Nanobody edits against a heavy-metal-associated domain

The target was a heavy-metal-associated domain-containing protein from Thermotogota, possibly a single domain of it.

Target sequence: MADQSEVKVPDMSCNHCVKRISNALKEGGIETFHIDLEKKEVRVNTTQLREVLHILEKIDYPGSVSK

Starting nanobody binder, numbered sequentially along the chain: EVQLVESGGGLVQAGDSLRLSCTASGRTSSNYEMAWFRQAPGKEREFVSVIIWILDTTDYADSVRGRFSISADSAKNTVYLQMNSLKPEDTAVYYCAVARGVVGNPYEAEEYVVHWGQGTQVTVSS

Modelled complex:
Amino acid sequence: MADQSEVKVPDMSCNHCVKRISNALKEGGIETFHIDLEKKEVRVNTTQLREVLHILEKIDYPGSVSK
Amino acid sequence: EVQLVESGGGLVQAGDSLRLSCTASGRTSSNYEMAWFRQAPGKEREFVSVIIWILDTTDYADSVRGRFSISADSAKNTVYLQMNSLKPEDTAVYYCAVARGVVGNPYEAEEYVVHWGQGTQVTVSS
């Protein structure tokens, strides 16, 4: 398993939010990710972390690294 | 606790169709994907198909795309795998699985599986 980073996304509160985040990550070329609505977390490869944070900010779902 | 019961396996000839069913009990709908995996003798278990409830989407391994179709009946908590144009290479034990969250790359979904079914044997003779 490659090094992965967990990103907290407190504004991710519903199924629509998950759809927007998933689509934005895919459109941005981020194909390896995991989204957990209950925990409000997105897990991504650490090598893509900076780009993921940028994408999340652009769609108004700002994230912060939790580990 | 989620429990998964598969059915519909059997022995068929190449070119035939089969429909597998997987009924889940105790599943919460918003945070799970349901998937089919398979394991042929002497091989590692591999991804076959997934239905992602939260996104209303489906996906398939390249080896089955165009031949297999996944669908769901949420009123019955059941997912189906329609397997058409079966080949001897499709011979395997087929497992239903539930994965937590949404997995961007379905080939990585096994890492997130939280419940497995018991498996149902599919044998395709030439």
């Amino acid at each position: 398993m490659a090094d992965q980073s967990e990103v907290k996304v407190p504004d991710m509160s519903c199924n629509h939010c998950v759809k927007r985040i998933s689509n934005a990550l895919k459109e941005g070329g981020i194909e390896t990710f995991h989204i957990d609505l209950e925990k409000k977390e997105v897990r991504v490869n650490t090598t893509q972390l900076r780009e993921v944070l940028h994408i999340l900010e652009k769609i108004d779902y700002p994230g912060s690294v939790s580990k | 606790e989620v429990q998964l019961v598969e059915s519909g396996g059997g022995l068929v000839q190449a070119g035939d169709s089969l429909r597998l069913s997987c009924t889940a009990s105790g599943r919460t709908s918003s945070n799970y994907e349901m998937a089919w995996f398979r394991q042929a003798p002497g091989k590692e278990r591999e991804f076959v198909s997934v239905i992602i409830w939260i996104l209303d989407t489906t996906d398939y391994a390249d080896s089955v795309r165009g031949r297999f179709s996944i669908s769901a009946d949420s009123a019955k908590n059941t997912v189906y795998l329609q397997m058409n144009s079966l080949k001897p290479e499709d011979t395997a034990v087929y497992y239903c699985a539930v994965a937590r969250g949404v997995v961007g790359n379905p080939y990585e979904a096994e890492e997130y599986v939280v419940h497995w079914g018991q498996g149902t044997q599919v044998t395709v003779s030439s």

Every structure and binding outcome here came from computation, and none was measured.

Trial 1. The edits were D56→S/G101→D/G104→S. Binder D56 had grazed target K19, G101 had lain against target H34 and I35, and G104 had shared a backbone hydrogen bond with target F33. In the model, the edits appeared to leave the binder far worse at binding than the starting design, and they were dropped. The variant had no reliable pose. Side chains added at one or both glycines may have crowded CDR3 against the target strand.

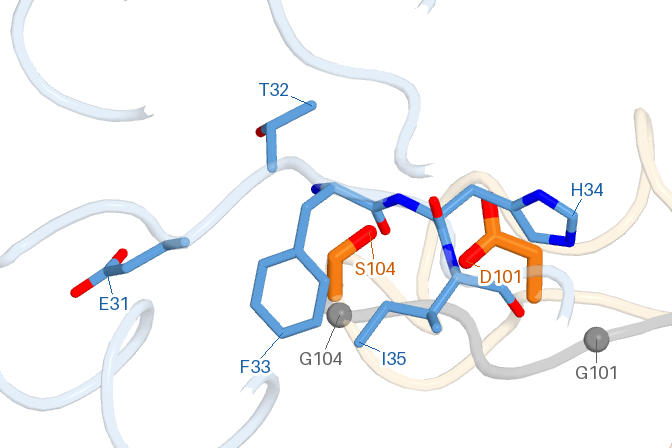
G104→S/G101→D laid onto the earlier pose by target E31 to I35, with old side chains gray, new ones orange and target residues blue. Here and below, any dashes link polar atoms that lie close in one sampled model; the text counts only contacts that most of the models share.

Trial 2. L55→I changed a CDR2 leucine that had rested against target K19. The prediction showed essentially no change from the starting design, so leucine stayed. Isoleucine touched both V18 and K19 on the target helix, which suggested that either hydrophobic shape could cover this patch.

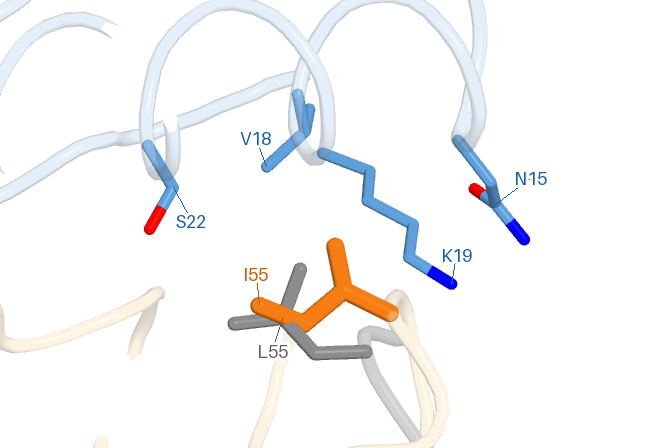
L55→I beside target N15, V18, K19 and S22.

Trial 3. The edits were S30→T/D56→L/N105→Y. Binder S30 had made no lasting contact, D56 had brushed target K19, and the N105 backbone had bonded to that of target E31. Benchmarked against the starting design, the variant ranked far lower for predicted binding and was set aside. It could not be placed with confidence, so no contacts were available to explain the loss.

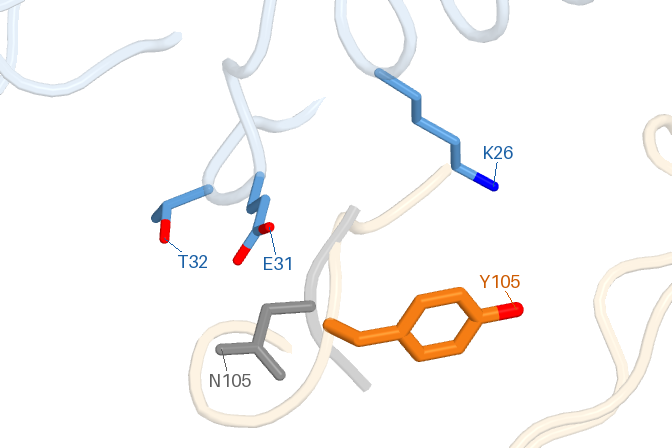
N105→Y beside target K26, E31 and T32.

Trial 4. G101→D/V102→I/Y112→V altered CDR3, where G101 had skimmed target H34 and I35, V102 had paired backbones with target I35, and Y112 had leaned on target H34. The set was worth a look because it sharply impaired predicted binding, leaving the starting design in place. No dependable pose emerged. Aspartate at 101 had now figured in two large losses, although removing the aromatic ring at 112 could also have mattered.

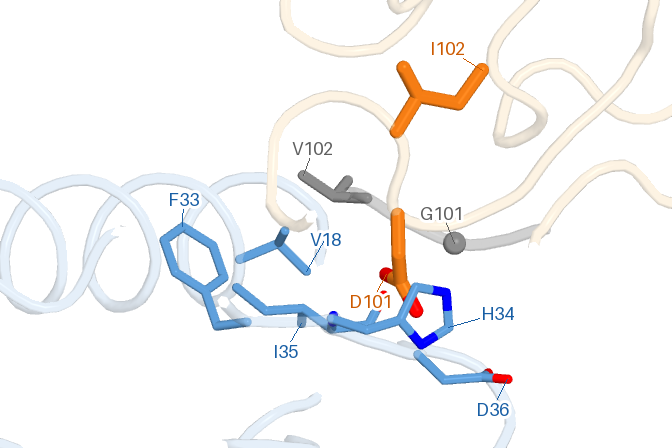
G101→D/V102→I laid onto the earlier pose, with target V18 and F33 to D36.

Trial 5. The edits were S30→Q/G101→M/E108→Y. Binder S30 had lacked a regular partner, G101 had lightly touched target H34 and I35, and E108 had hydrogen-bonded to target T32. The computed outcome, relative to the starting design, was a large loss, and the edits were discarded. The pose was uncertain. If position 101 was responsible, the uncharged methionine pointed to a problem of room or backbone shape.

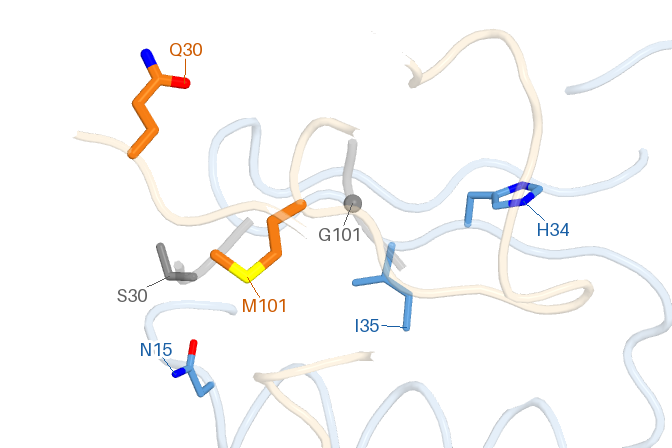
G101→M/S30→Q beside target N15, H34 and I35.

Trial 6. The edits were V103→I/A109→L/E111→K. Binder V103 had grazed target F33 and H34, A109 had made no stable contact, and E111 had formed a salt bridge with target R43. In the model, the binder appeared about as good as the starting design, which was retained. I103 and L109 behaved like their predecessors, and K111 hydrogen-bonded to target Q4. Binder V102 gained packing against target V18, while E108 lost its bond to target T32. The salt bridge seemed dispensable, perhaps because the new contacts offset it.

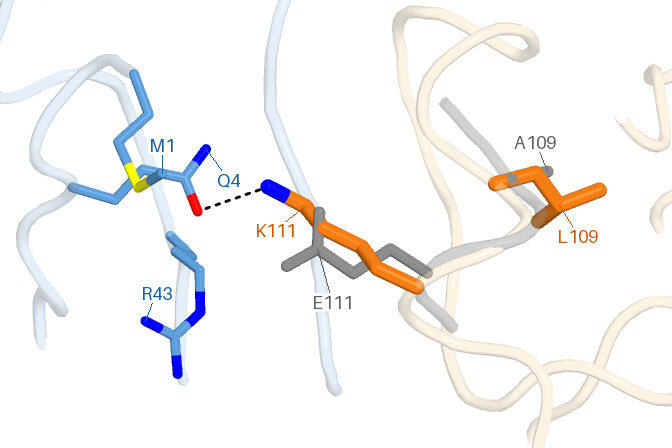
E111→K/A109→L beside target M1, Q4 and R43.

Trial 7. The edits were V102→Q/G104→Y/Y112→S. Binder V102 and G104 had bonded backbone to backbone with target I35 and F33, respectively, and Y112 had rested on target H34. The prediction was a severe regression from the starting design, and nothing was kept. With no trustworthy pose, the cause stayed open. A bulky ring at 104 might have disturbed the strand pairing, or serine at 112 might have left target H34 uncovered.

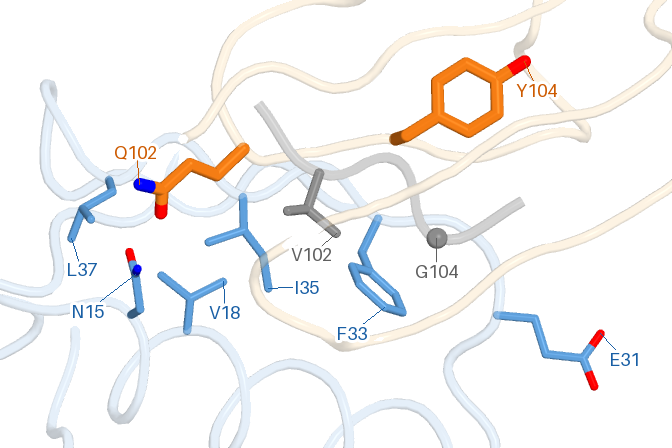
V102→Q/G104→Y laid onto the earlier pose, with target V18, E31, F33 and I35.

Trial 8. The edits were L55→V/R100→L/V103→L. Binder L55 had lain against target K19, and V103 had brushed target F33 and H34. Binder R100 had made a backbone hydrogen bond to target H34 and salt bridges to D36 and E38, near the like-charged K39. Against the starting design, the variant ranked far lower for predicted binding and was dropped. Its placement was unresolved. Leucine cannot form salt bridges, which made position 100 a plausible cause, though it was not tested alone here.

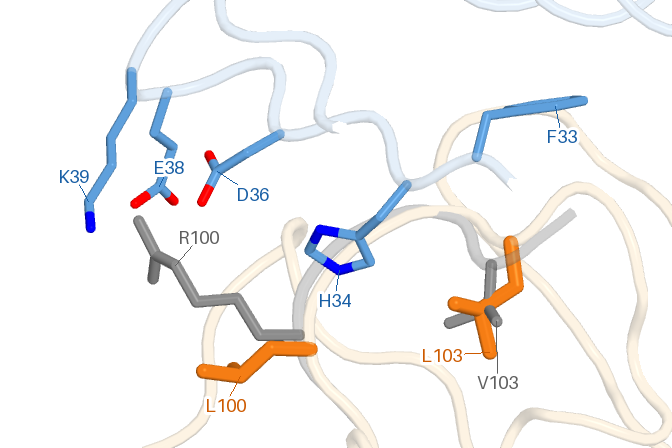
R100→L/V103→L beside target F33, H34, D36, E38 and K39.

Trial 9. The edits were W53→S/A109→L/E111→K. Neither binder W53 nor A109 had touched the target consistently, while E111 had paired with target R43. The set was worth a look because it improved predicted binding over the starting design, and it became the best design so far. S53 and L109 made no lasting contact, and K111 only grazed target Q4. Elsewhere, binder N31 gained a hydrogen bond to target D36, I54 reached target L37, and E108 lost its bond to target T32. Trial 6 had shared two of these edits without a gain, so removing the large tryptophan may have let the neighboring loops settle closer, although that trial had also carried V103→I.

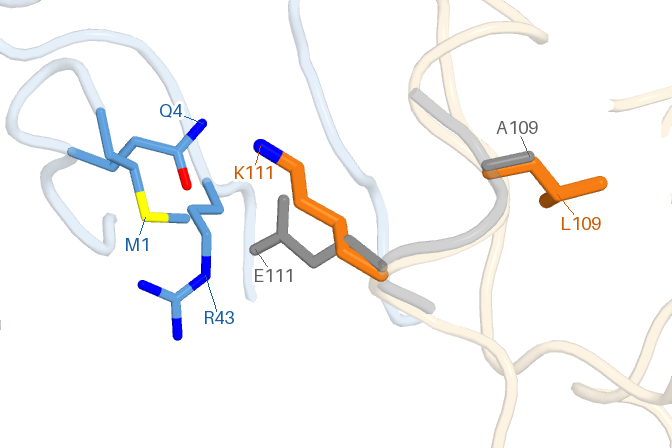
E111→K/A109→L with target M1, Q4 and R43.

Trial 10. The edits were N31→D/V102→Y/K111→E. Binder N31 had hydrogen-bonded to target D36 and leaned on E38, V102 had paired backbones with target I35, and K111 had skimmed target Q4. Compared with the best design so far, the computed outcome was a loss, and the edits were not kept. Y102 preserved the backbone bond, packed against target S22, F33 and I35, and hydrogen-bonded to K26. E111 still grazed target Q4, but D31 lost the asparagine's contacts. Repulsion between this aspartate and the target's acidic D36 and E38 may have outweighed anything the tyrosine added.

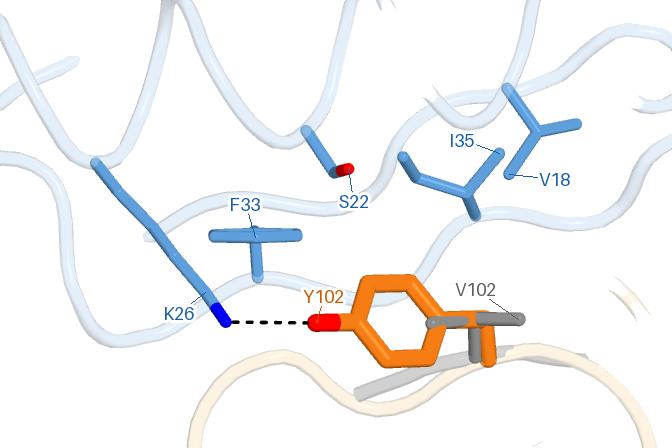
V102→Y beside target V18, S22, K26, F33 and I35.

Trial 11. E110→A replaced a CDR3 glutamate with no regular target partner. In the model, the binder appeared no better or worse than the best design so far, and glutamate stayed. Alanine found no partner either, so this charge probably mattered little to the interface.

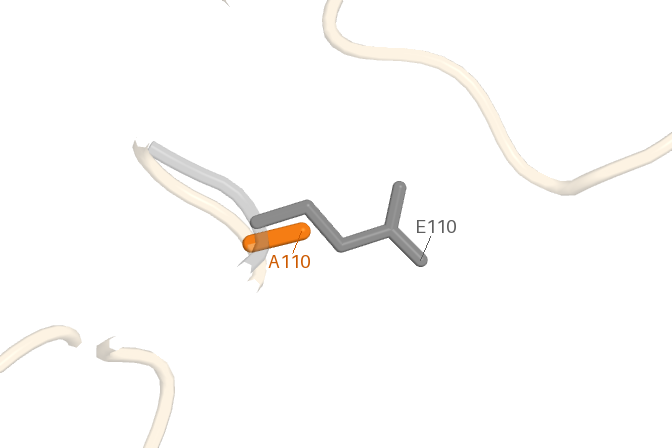
E110→A, with no target residue near enough to draw.

Trial 12. The edits were I54→Y/L55→Y/G101→S. Binder I54 had nestled against target N15, V18 and L37, L55 had covered target V18 and K19, and G101 had brushed target H34 and I35. The prediction was a steep regression from the best design so far, which stood. No reliable pose was found. Two adjacent tyrosines may have been too bulky against the helix, or even serine may have been too much at 101.

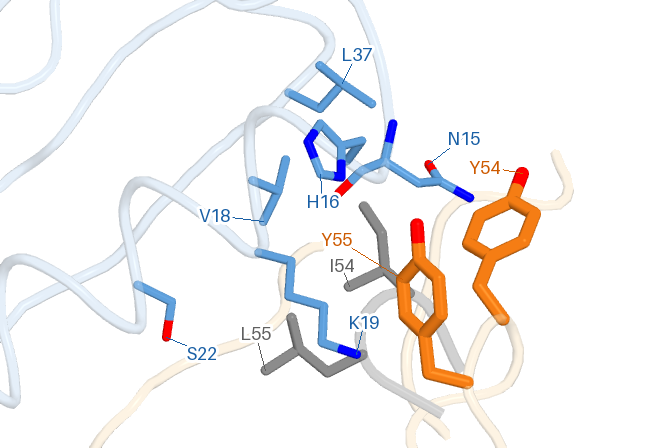
L55→Y/I54→Y laid onto the earlier pose, with target N15, V18, K19, S22 and L37.

Trial 13. The edits were S29→V/G101→S/N105→S. Binder S29 had hydrogen-bonded to target E38, G101 had grazed target H34 and I35, and N105 had shared a backbone bond with target E31. Benchmarked against the best design so far, the variant ranked far lower for predicted binding and was discarded. Its pose was uncertain. Valine removed the hydroxyl at 29, but the feature shared with several earlier losses was the replacement of G101.

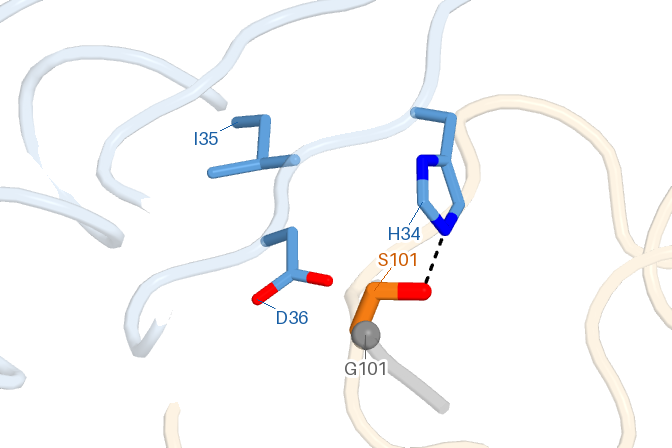
G101→S beside target H34, I35 and D36.

Trial 14. T28→L changed a CDR1 threonine that had made no lasting target contact. The edit was worth a look because it improved predicted binding over the best design so far, and it was carried forward. Leucine made no lasting contact either, so the contacts did not explain the gain.

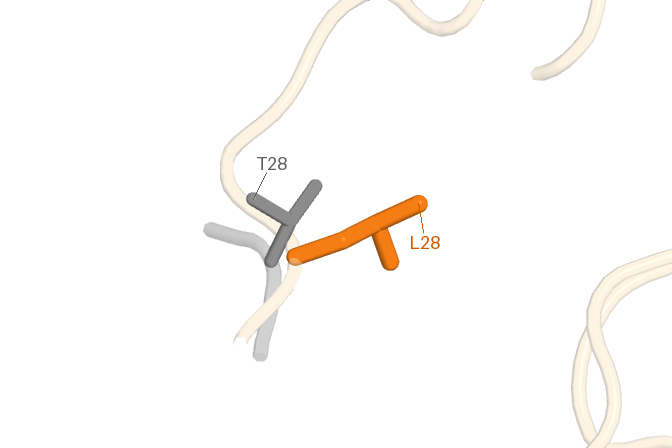
T28→L, with no target residue near enough to draw.

Trial 15. The edits were N31→H/R100→H/K111→S. Binder N31 had hydrogen-bonded to target D36 and the L37 backbone while resting on E38. Binder R100 had bridged to target D36 and E38 alongside its backbone bond to H34, and K111 had brushed target Q4. The computed outcome, relative to the best design so far, was a loss, and the set was dropped. H31 lay against target L37 and E38 without hydrogen bonds. H100 kept the backbone bond and both touched and hydrogen-bonded to target D36, but made no salt bridges. S111 lost contact, while binder V102 gained packing against target V18. The mostly neutral histidines probably matched the acidic patch less well than the original pair.

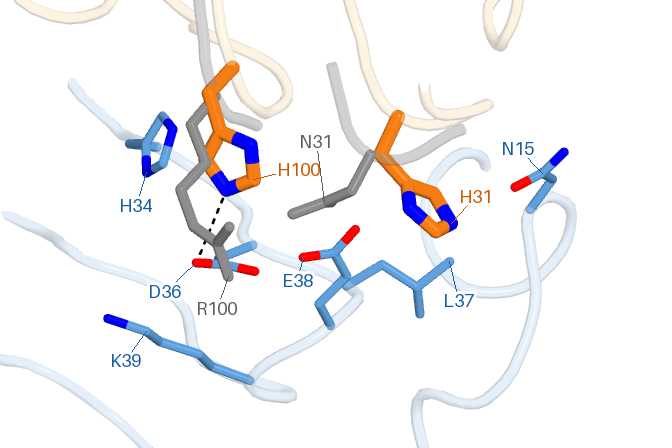
R100→H/N31→H beside target H34, D36, L37, E38 and K39.

Trial 16. The edits were L55→F/V102→Y/G104→S. Binder L55 had covered target V18, K19 and S22, while V102 and G104 had paired backbones with target I35 and F33. In the model, the edits appeared to leave the binder better at binding than the best design so far, and all were carried forward. F55 lay on target K19 and S22. Y102 hydrogen-bonded to target K26 and packed against F33 and I35, while S104 rested on target F33 and hydrogen-bonded to the E31 and F33 backbones. Both original backbone pairings survived. Binder Y112 also reached target R43, and N105 lost its bond to target E31. The new side chains plausibly reinforced the strand pairing, this time with binder N31 intact, but no single edit could be credited.

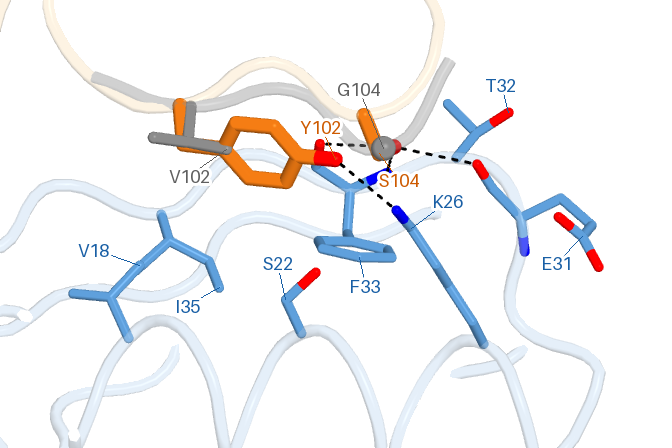
V102→Y/G104→S beside target K26, E31, F33 and I35.

Trial 17. R100→E reversed the charge of the binder residue that had formed salt bridges with target D36 and E38, near K39, and a backbone bond with H34. The prediction was a large regression from the best design so far, so arginine stayed. E100 kept the backbone bond but lost both bridges and put a negative charge beside target D36, which also lost its hydrogen bond from binder N31. As a lone edit, this was the clearest sign that the patch favored a positive partner.

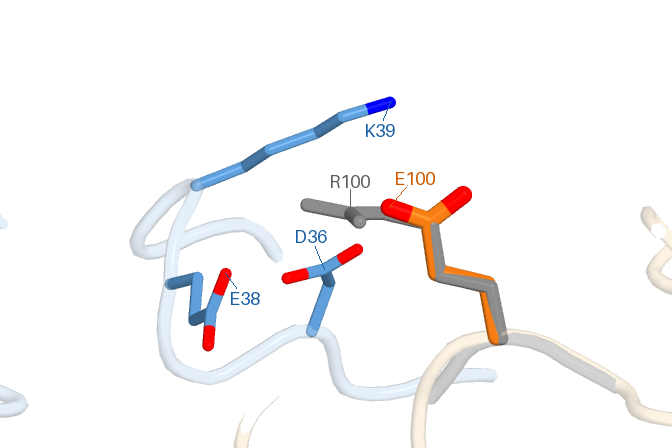
R100→E beside target D36, E38 and K39.

Trial 18. The edits were G101→L/Y102→R/S104→G. Binder G101 had skimmed target H34 to D36, Y102 had engaged target K26, F33 and I35, and S104 had bonded to the backbones of target E31 and F33. Against the best design so far, the variant ranked far lower for predicted binding and was set aside. It could not be placed reliably. Crowding at 101, repulsion between binder R102 and target K26, and the missing serine hydroxyl were all possible causes.

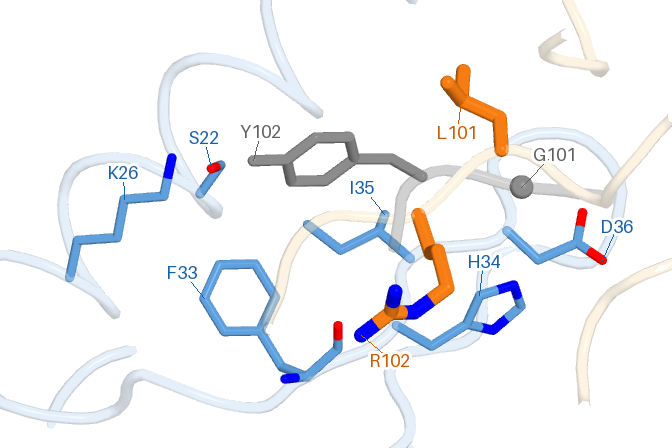
Y102→R/G101→L laid onto the earlier pose, with target S22, K26 and F33 to D36.

Trial 19. The edits were G101→E/Y102→Q/Y112→L. Binder G101 had lightly touched target H34 to D36, Y102 had contacted target K26, F33 and I35, and Y112 had leaned on target H34 and R43. The set was worth a look because it greatly impaired predicted binding relative to the best design so far, and it was not kept. No dependable pose emerged. Removing two aromatic rings and adding an acid near target D36 could each have contributed.

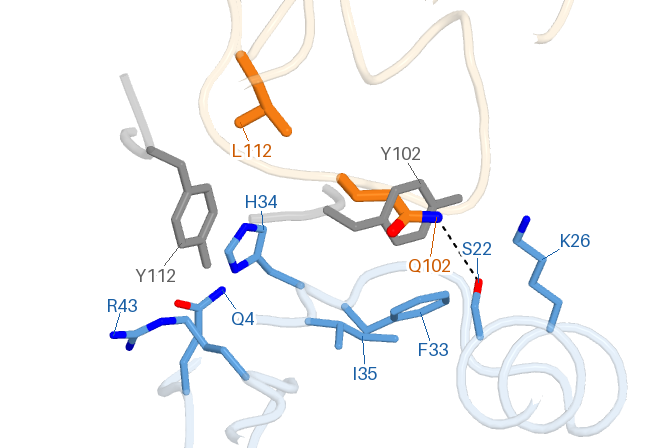
Y102→Q/Y112→L beside target K26, F33, H34, I35 and R43.

The best design overall came from trial 16 and carried T28→L/W53→S/L55→F/V102→Y/G104→S/A109→L/E111→K. It ranked far above the start for predicted binding, with a confidently modelled interface.

Final sequence: EVQLVESGGGLVQAGDSLRLSCTASGRLSSNYEMAWFRQAPGKEREFVSVIISIFDTTDYADSVRGRFSISADSAKNTVYLQMNSLKPEDTAVYYCAVARGYVSNPYELEKYVVHWGQGTQVTVSS

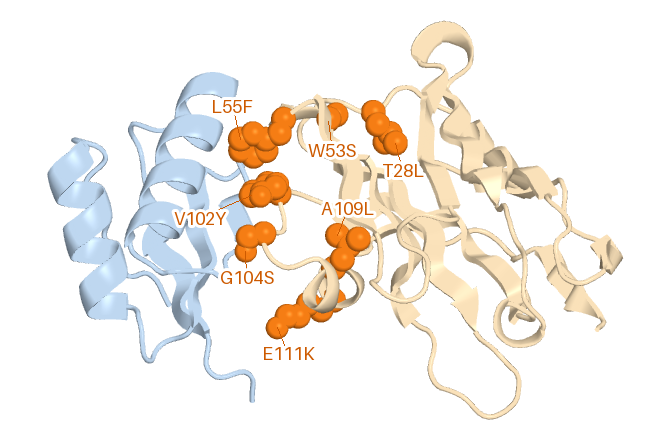
The whole final complex, with the target pale blue, the binder pale orange and side chains that differ from the start as orange spheres.

The predictions favored a binder whose CDR3 ran along target F33 to I35, held by backbone hydrogen bonds from positions 100, 102 and 104. The best combination had tyrosine at 102, packing on the strand and reaching target K26, and a small hydrogen-bonding serine at 104. Binder Y112 covered target H34 and R43, while hydrophobic I54 and F55 lay on the target helix. At the target's acidic D36 and E38, the predictions favored arginine at binder position 100, supported by the neutral hydrogen-bond donors N31 and S29. Binder S30 and K111 added bonds to target N15 and Q4. Leucine at 28, and possibly serine at 53, helped without lasting contact.

The predictions argued against acid at binder position 100 and, less directly, at 31. They also favored leaving glycine at 101: every variant that replaced it fared far worse, although each carried other edits as well.